Designing a minibinder for an ankyrin repeat protein

The target is an ankyrin repeat domain-containing protein from Actinomycetes.

Target sequence: MSSVGWQLEVDWPGVIEAGLLRESHVDNINRLADVAKVGNWEAVFRLLDRERFLSANQWRIAGDSWFTPLHQAVWLGASSEVVDELIRRGAWRSLRNAEGDRPIDIALKRNHQHLADALTVRDLSDNEFAKVCCMGQVPI

Starting binder: MTLKEFFEGKKKFYKEMKEEYIKENGELDYDDFYLLLKELNVFMYNKWLKGYSPEEAYKIYLSQ

Co-folded model of the target and the binder:
């Protein structure tokens, strides 16, 4: 079976130039980043529910830090409930920002030890990665 | 190479992919193209984890 069928829940837009997107998508991506930056998780979740093209793994268009909402939640020391919900919505624990930091690396640097268990990442082979990501229960 | 360096080296492939899309489809459907970009980005990220250059990763992507 192709890994494509198992990757329906894995959604990472990556580095995308604004000129390749609808203006409304760019606006909503940047709004998501804005509300995550200030820790307004209610607004983050409302946007993710309302805007079907948004990903829990988005970062600000043309941004330099590549902080997803999960990176941002961990940076701010958000509750484990917020972190767990972002992960349930498809946030990648293994995803590295521009500095190469995963969410757990940020938690350790900023001494947010209450988040360490939720953010633990297992190294995976490509084959294991494809299988596990489709189940939505383990880190990518 | 850093993830940022890898994706800077990858930007030229977006232009190629957009041009090929328009050639095949006659116009740019932004919603469809966005899905193709996300697919490419996930693929390229996984290849960066394995130590591939952007050029190597894109060549593999095209061969599939």
């Amino acid at each position: 079976m192709s890994s494509v069928g198992w990757q329906l829940e894995v959604d990472w837009p990556g580095v995308i130039e604004a000129g390749l997107l609808r203006e409304s998508h760019v606006d909503n991506i940047n709004r998501l980043a804005d509300v995550a930056k200030v820790g307004n998780w209610e607004a983050v979740f409302r946007l993710l529910d309302r805007e079907r093209f948004l990903s829990a793994n988005q970062w600000r268009i043309a941004g330099d830090s590549w902080f997803t909402p999960l990176h941002q939640a961990v940076w701010l020391g958000a509750s484990s409930e917020v972190v767990d919900e972002l992960i349930r919505r498809g946030a990648w624990r293994s995803l590295r920002n521009a500095e190469g930091d995963r969410p757990i690396d940020i938690a350790l640097k900023r001494n947010h030890q209450h988040l360490a268990d939720a953010l633990t990442v297992r190294d995976l082979s490509d084959n294991e990665f494809a299988k596990v990501c489709c189940m939505g229960q383990v880190p990518i | 190479m850093t993830l940022k360096e890898f994706f800077e080296g990858k930007k030229k492939f977006y232009k190629e992919m957009k041009e090929e899309y328009i050639k095949e489809n006659g116009e740019l459907d932004y919603d469809d193209f966005y899905l193709l970009l996300k697919e490419l980005n996930v693929f390229m990220y996984n290849k960066w984890l394995k130590g591939y250059s952007p050029e190597e990763a894109y060549k593999i992507y095209l061969s599939q």

All structures and effects described here are model predictions, and none has been tested experimentally.

1. Problem: The starting binder, the first baseline, has no reliable placement on the target, so its contacts are unknown. What does F33I/Y45N, which removes two aromatic rings from its second helix, do? Solution: The variant is predicted to diminish binding. It also lacks a dependable pose, so contacts offer no explanation. The baseline stays.

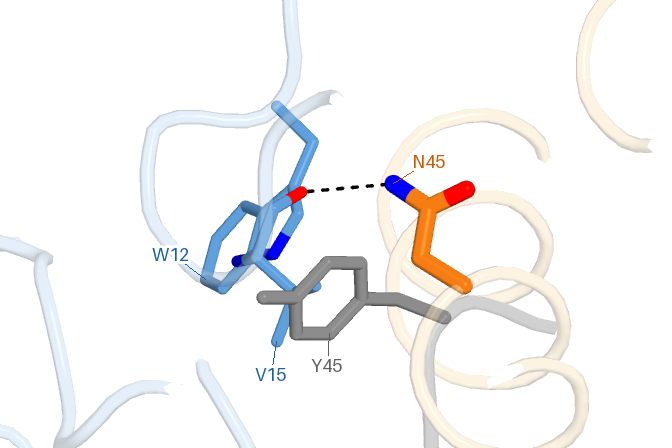
Y45N near target W12 and V15, with the old binder laid onto the new pose, the old side chain gray, the new one orange and target residues blue. Only one of the repeated predictions is pictured each time, with dashes for its possible hydrogen bonds; the text follows the consensus of the predictions, so the two can differ.

2. Problem: Binder N41 and W48, also in the second helix, have no established partners. How does N41V/W48N fare? Solution: It too is predicted to diminish binding and is dropped. The placement remains uncertain, leaving the cause unclear.

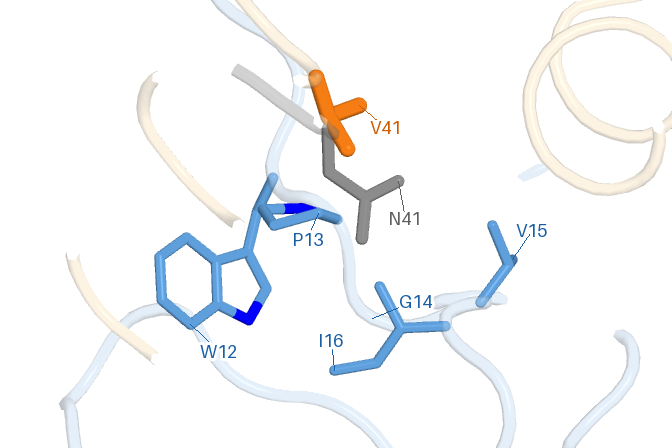
N41V beside target residues W12 through I16.

3. Problem: Binder Y14 in the first helix and E39 in the second likewise have no known contacts. What follows from Y14N/E39M? Solution: The pair is predicted to boost binding and becomes the baseline. A credible pose emerges: N14 hydrogen-bonds to target E17 and lies against L20, while M39 meets target V10. Methionine plausibly suits that nonpolar neighbor better than glutamate, though either edit could be responsible.

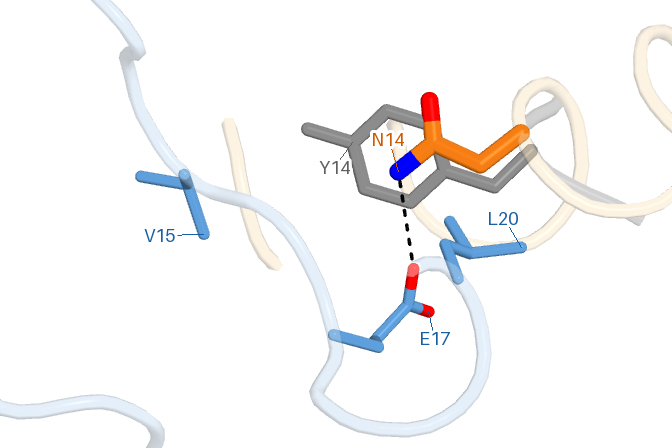
Y14N with target V15, E17 and L20.

4. Problem: Binder M39 touches target V10, and Y45 rests on target W12 and L95 while hydrogen-bonding to the backbone of S94 and R96. What is the effect of M39Q/Y45V? Solution: These edits are predicted to diminish binding and are not kept. The pose becomes uncertain. Glutamine is more polar than methionine, and valine lacks tyrosine's reach and hydroxyl, so both may contribute.

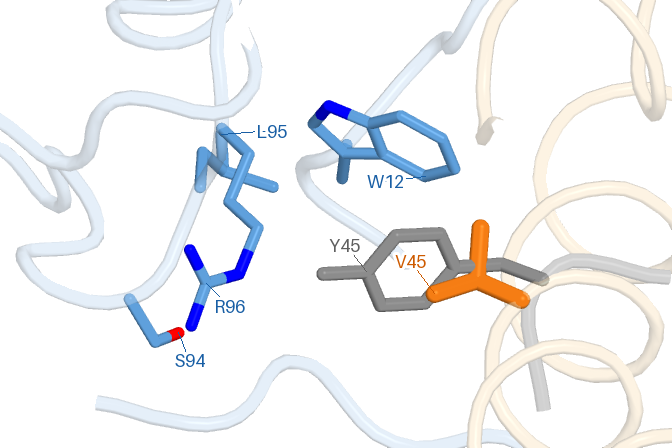
Y45V with target W12, S94, L95 and R96.

5. Problem: Binder K11, in the first helix, leans on target E17, and K50, in the second, only grazes target F129. What does K11P/K50E bring? Solution: This variant is predicted to boost binding greatly and is the new baseline. Neither new residue holds a lasting target contact. Elsewhere, binder N14 gains a hydrogen bond to the target's V15 backbone, and binder Y30 gains bonds to target H25 and the R22 backbone. Binder Y30 and Y34 leave target L20 and P13, respectively. The benefit may be indirect, perhaps from proline reshaping the helix or from the altered charge.

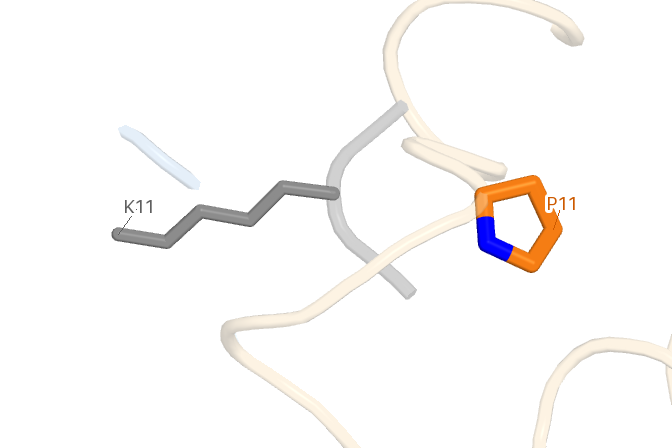
K11P, with the old binder laid onto the new pose and no target residue close enough to draw.

6. Problem: In the binder's first helix, L3 contacts target W66 and R96, and K18 contacts target L20. How does L3I/K18V compare? Solution: It is predicted to diminish binding sharply and is discarded. No reliable pose remains. Both replacements branch close to the backbone, which may strain the helix or spoil its fit.

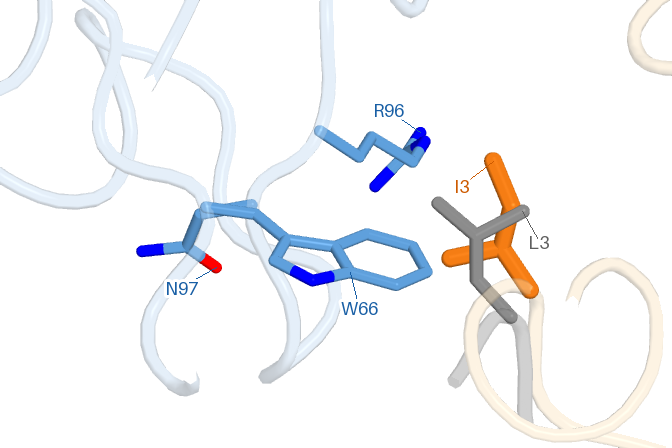
L3I near target W66, R96 and N97.

7. Problem: Binder K15 has no persistent partner, while N41 sits against target W12 and G14 and hydrogen-bonds to the V15 backbone. What happens with K15L/N41M? Solution: A large drop in binding is predicted, and the baseline stands. L15 also stays clear of the target. M41 touches target W12, P13, G14 and I16 but loses the hydrogen bond, suggesting that this loop prefers a small polar partner to extra nonpolar contact.

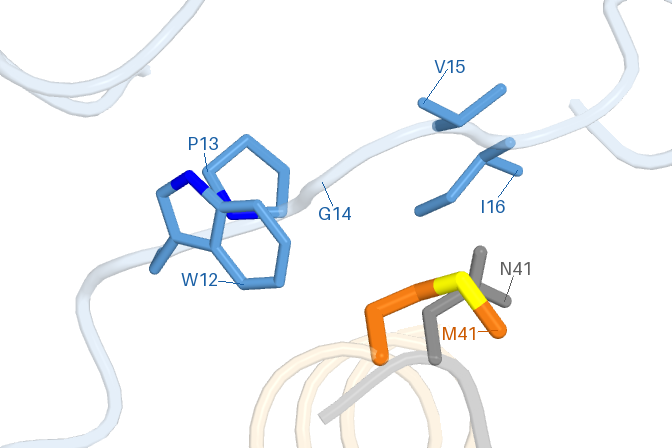
N41M against the target loop from W12 to I16.

8. Problem: Binder Y34, in the second helix, contacts target I16, L21 and F53 and hydrogen-bonds to Q58, while N41 bonds to the target's V15 backbone. What does Y34R/N41Q do? Solution: The pair is predicted to diminish binding severely and is rejected. The binder has no clear placement. Arginine brings charge to a hydrophobic patch, and glutamine may hold its amide too far out for the loop.

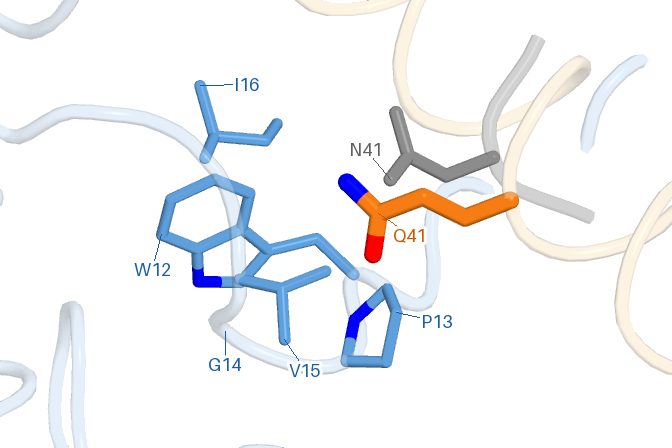
N41Q beside target W12, G14, V15 and I16.

9. Problem: Binder V42, in the second helix, rests against target W12. What is the result of V42L alone? Solution: Leucine is predicted to diminish binding, so valine stays. L42 keeps target W12 and adds W92, F129 and C133. The wider contact does not explain the loss, though a larger side chain might disturb how the helix sits.

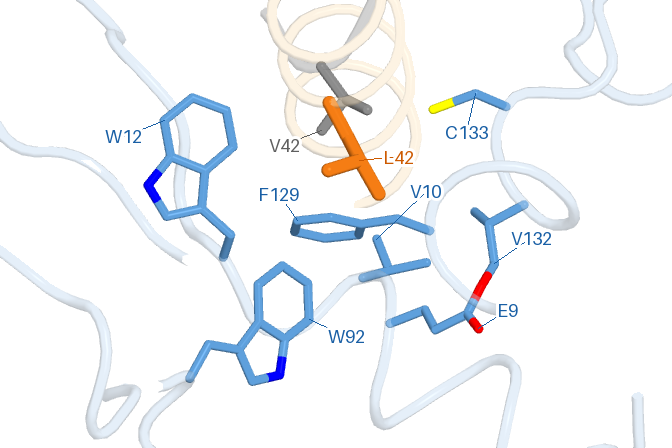
V42L among target W12, W92, F129 and C133.

10. Problem: Binder K4 forms a salt bridge with target D64 and touches W66 and A98, while binder E8, in the same helix, has no steady partner. How does K4R/E8P fare? Solution: It is predicted to diminish binding greatly and is set aside. The pose is no longer dependable. Arginine keeps the charge, so its different shape or a helix disrupted by proline may be responsible.

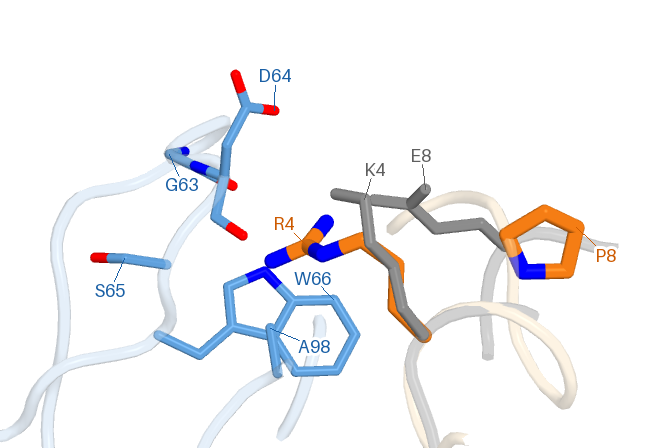
K4R/E8P laid onto the earlier design's pose, near target D64, W66 and A98.

11. Problem: Binder Y30 lies along target L21, R22 and H25, hydrogen-bonding to H25 and the R22 backbone, and binder V42 meets target W12. What comes of Y30Q/V42N? Solution: Much weaker binding is predicted, and neither edit is kept. Q30 touches target R22 and bonds to the L21 backbone but loses H25. N42 touches target V10 and W12 and bonds to the W12 backbone. Binder D31 and F33 also gain contact with target R22 and L20, respectively. These gains apparently cannot replace tyrosine's ring and bonds, valine's nonpolar surface, or both.

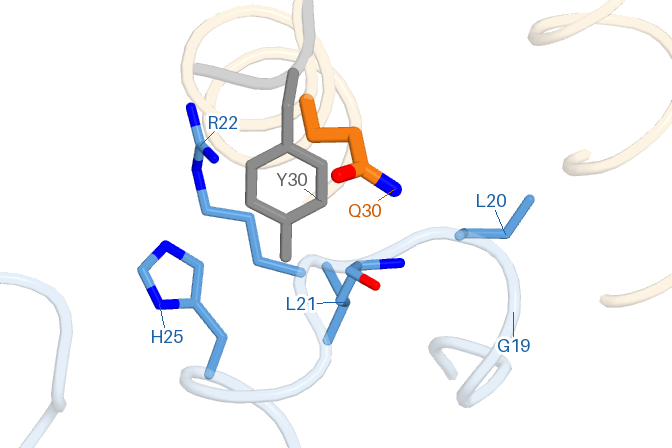
Y30Q with target L20, L21, R22 and H25.

12. Problem: Binder K4 pairs with target D64, and N41 bonds to the target's V15 backbone. What is the effect of K4N/N41H? Solution: The variant is predicted to diminish binding sharply, leaving the baseline in place. No trustworthy pose is found. Asparagine cannot form the salt bridge, and histidine, although polar, may be too bulky for the loop.

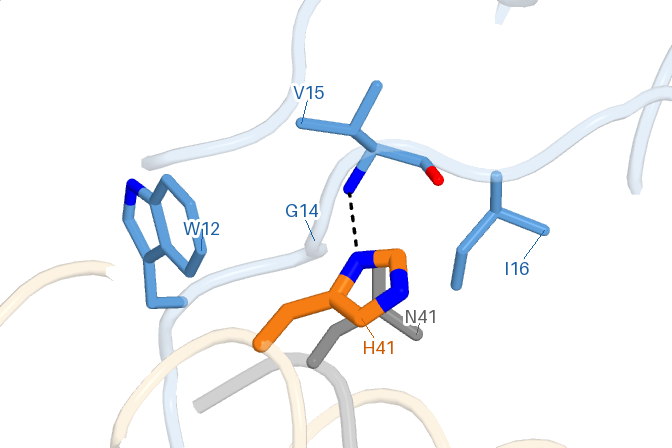
N41H near target W12, G14, V15 and I16.

13. Problem: Binder V42 touches target W12. What does an aromatic ring do there, in V42Y? Solution: It is predicted to diminish binding greatly and is not adopted. Y42 loses target W12 and meets V10, W92 and V132 instead, while binder M39 picks up target V138. Together with leucine's result, this suggests that the site is best filled by a compact side chain.

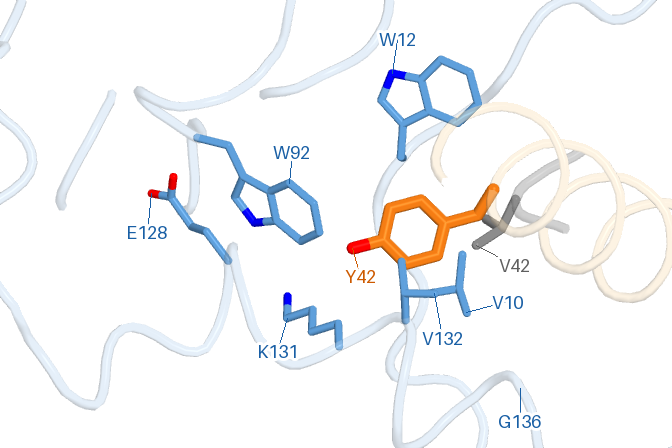
V42Y among target V10, W12, W92 and V132.

14. Problem: Binder Y30 packs and hydrogen-bonds around target R22 and H25, while L49, in the same helix, just brushes target R96. How does Y30K/L49E compare? Solution: The edits are predicted to diminish binding severely and are dropped. The placement becomes uncertain. Lysine lacks the ring and brings a positive charge near target R22, a plausible cost, although L49E may contribute.

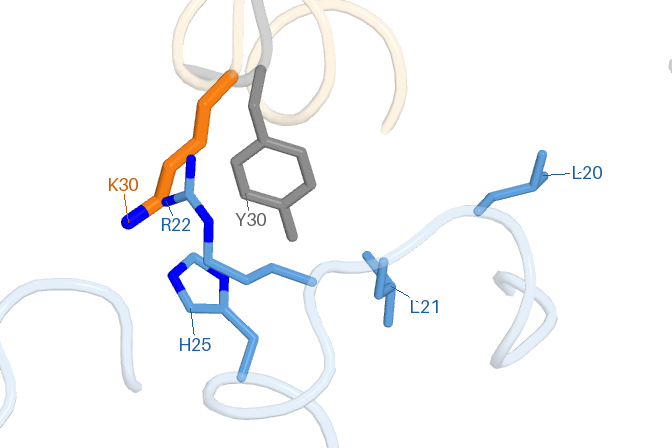
Y30K laid onto the earlier design's pose, near target L21, R22 and H25.

15. Problem: Binder Y34 covers target I16, L21 and F53, and Y45 contacts target W12 and L95 and bonds to the R96 backbone. What follows from Y34D/Y45W? Solution: Predicted binding falls steeply, so the baseline holds. The variant has no reliable pose. Aspartate is probably a poor match for the hydrophobic patch, and tryptophan is larger than tyrosine and lacks its hydroxyl.

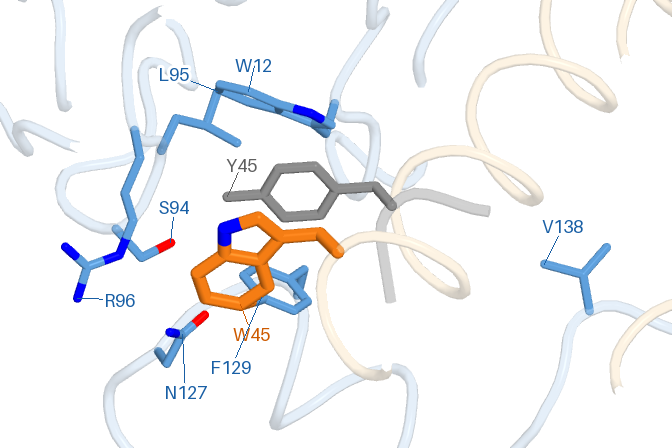
Y45W near target W12, S94, L95 and R96.

16. Problem: Besides touching target I16, L21 and F53, binder Y34 hydrogen-bonds to target Q58. What does Y34I do alone? Solution: Isoleucine is predicted to boost binding and joins the baseline. It keeps those hydrophobic contacts, although the Q58 bond disappears, as does a salt bridge between binder D31 and target R22. Nonpolar fit seems to matter more here than those polar links, consistent with the losses in variants carrying arginine or aspartate at this position.

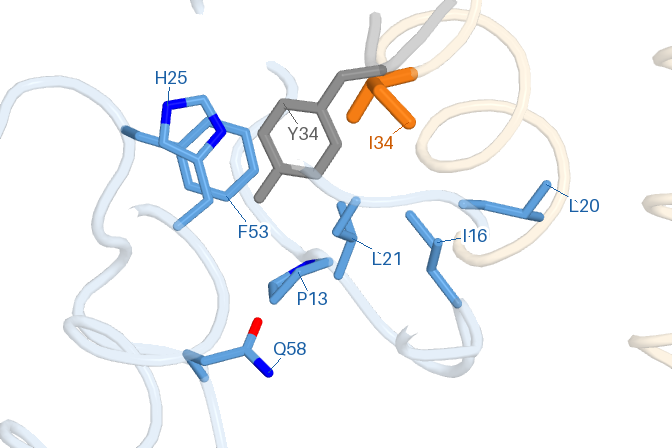
Y34I with target I16, L21, F53 and Q58.

17. Problem: Binder Y45 lies against target W12 and L95 and bonds to the backbone of S94 and R96. How does Y45Q fare alone? Solution: It is predicted to diminish binding greatly, so tyrosine stays. The pose is no longer credible. Glutamine can hydrogen-bond, but the site probably needs both a ring for packing and a hydroxyl at the right distance.

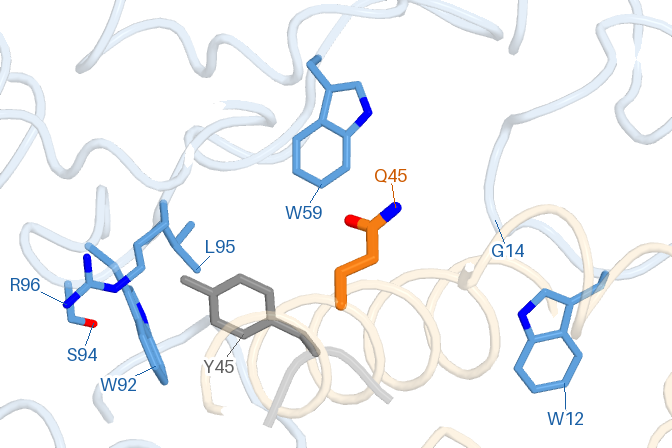
Y45Q near target W12, S94, L95 and R96.

18. Problem: In the binder's first helix, K4 pairs with target D64, and F7 nestles against target W12, V15 and W66. What happens with K4E/F7V? Solution: The pair is predicted to diminish binding sharply and is rejected. No dependable placement survives. Glutamate would likely repel D64, and valine may be too small to span the two tryptophans.

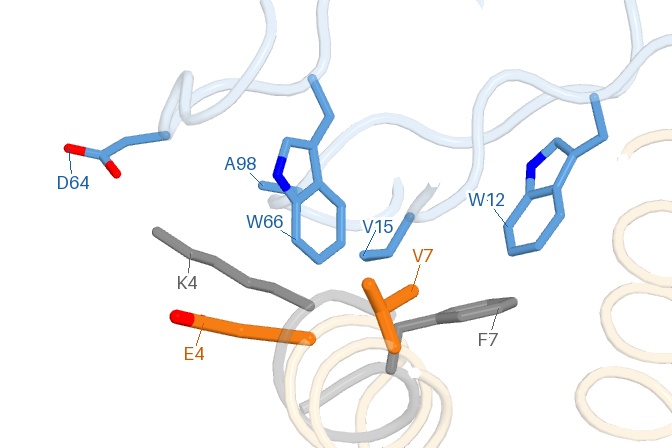
K4E/F7V with target W12, V15, D64, W66 and A98.

The best design carries K11P/Y14N/Y34I/E39M/K50E. It has a confidently modelled interface and is predicted to bind far better than the starting binder.

Final binder: MTLKEFFEGKPKFNKEMKEEYIKENGELDYDDFILLLKMLNVFMYNKWLEGYSPEEAYKIYLSQ

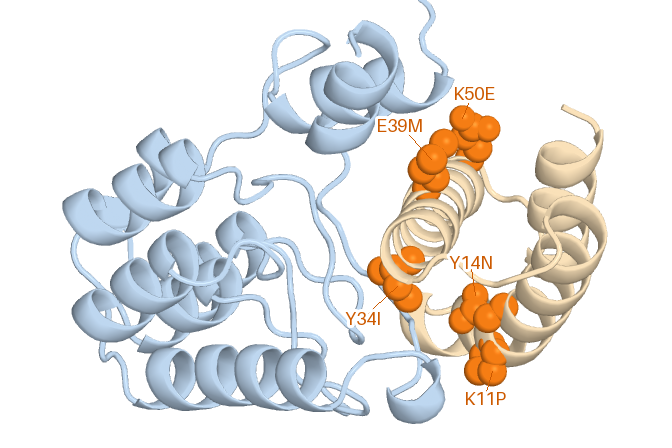
The final complex, with the target pale blue, the binder pale orange and side chains that differ from the start as orange spheres.

The predictions favor a binder that surrounds the target's loop from V10 to E17, especially W12. In the second helix, the clearest preferences, each supported by a single edit, are tyrosine at 45 for target W12, L95 and the nearby backbone, compact valine at 42 beside target W12, and isoleucine at 34 for target I16, L21 and F53.

Paired edits give less certain support for a small amide at binder 41 against the loop backbone, tyrosine at 30 by target R22 and H25, and methionine at 39 by target V10 and M135. In the first helix, they favor leucine at 3 and phenylalanine at 7 against target W66, lysine at 4 opposite target D64, and asparagine at 14 beside target E17. Binder P11 and E50 help as a pair without steady target contact.

The predictions argue against enlarging binder positions 41 or 42, placing charge at 34, reversing the charge at 4, or replacing the tyrosines at 30 and 45. Touching more target residues does not by itself improve predicted binding.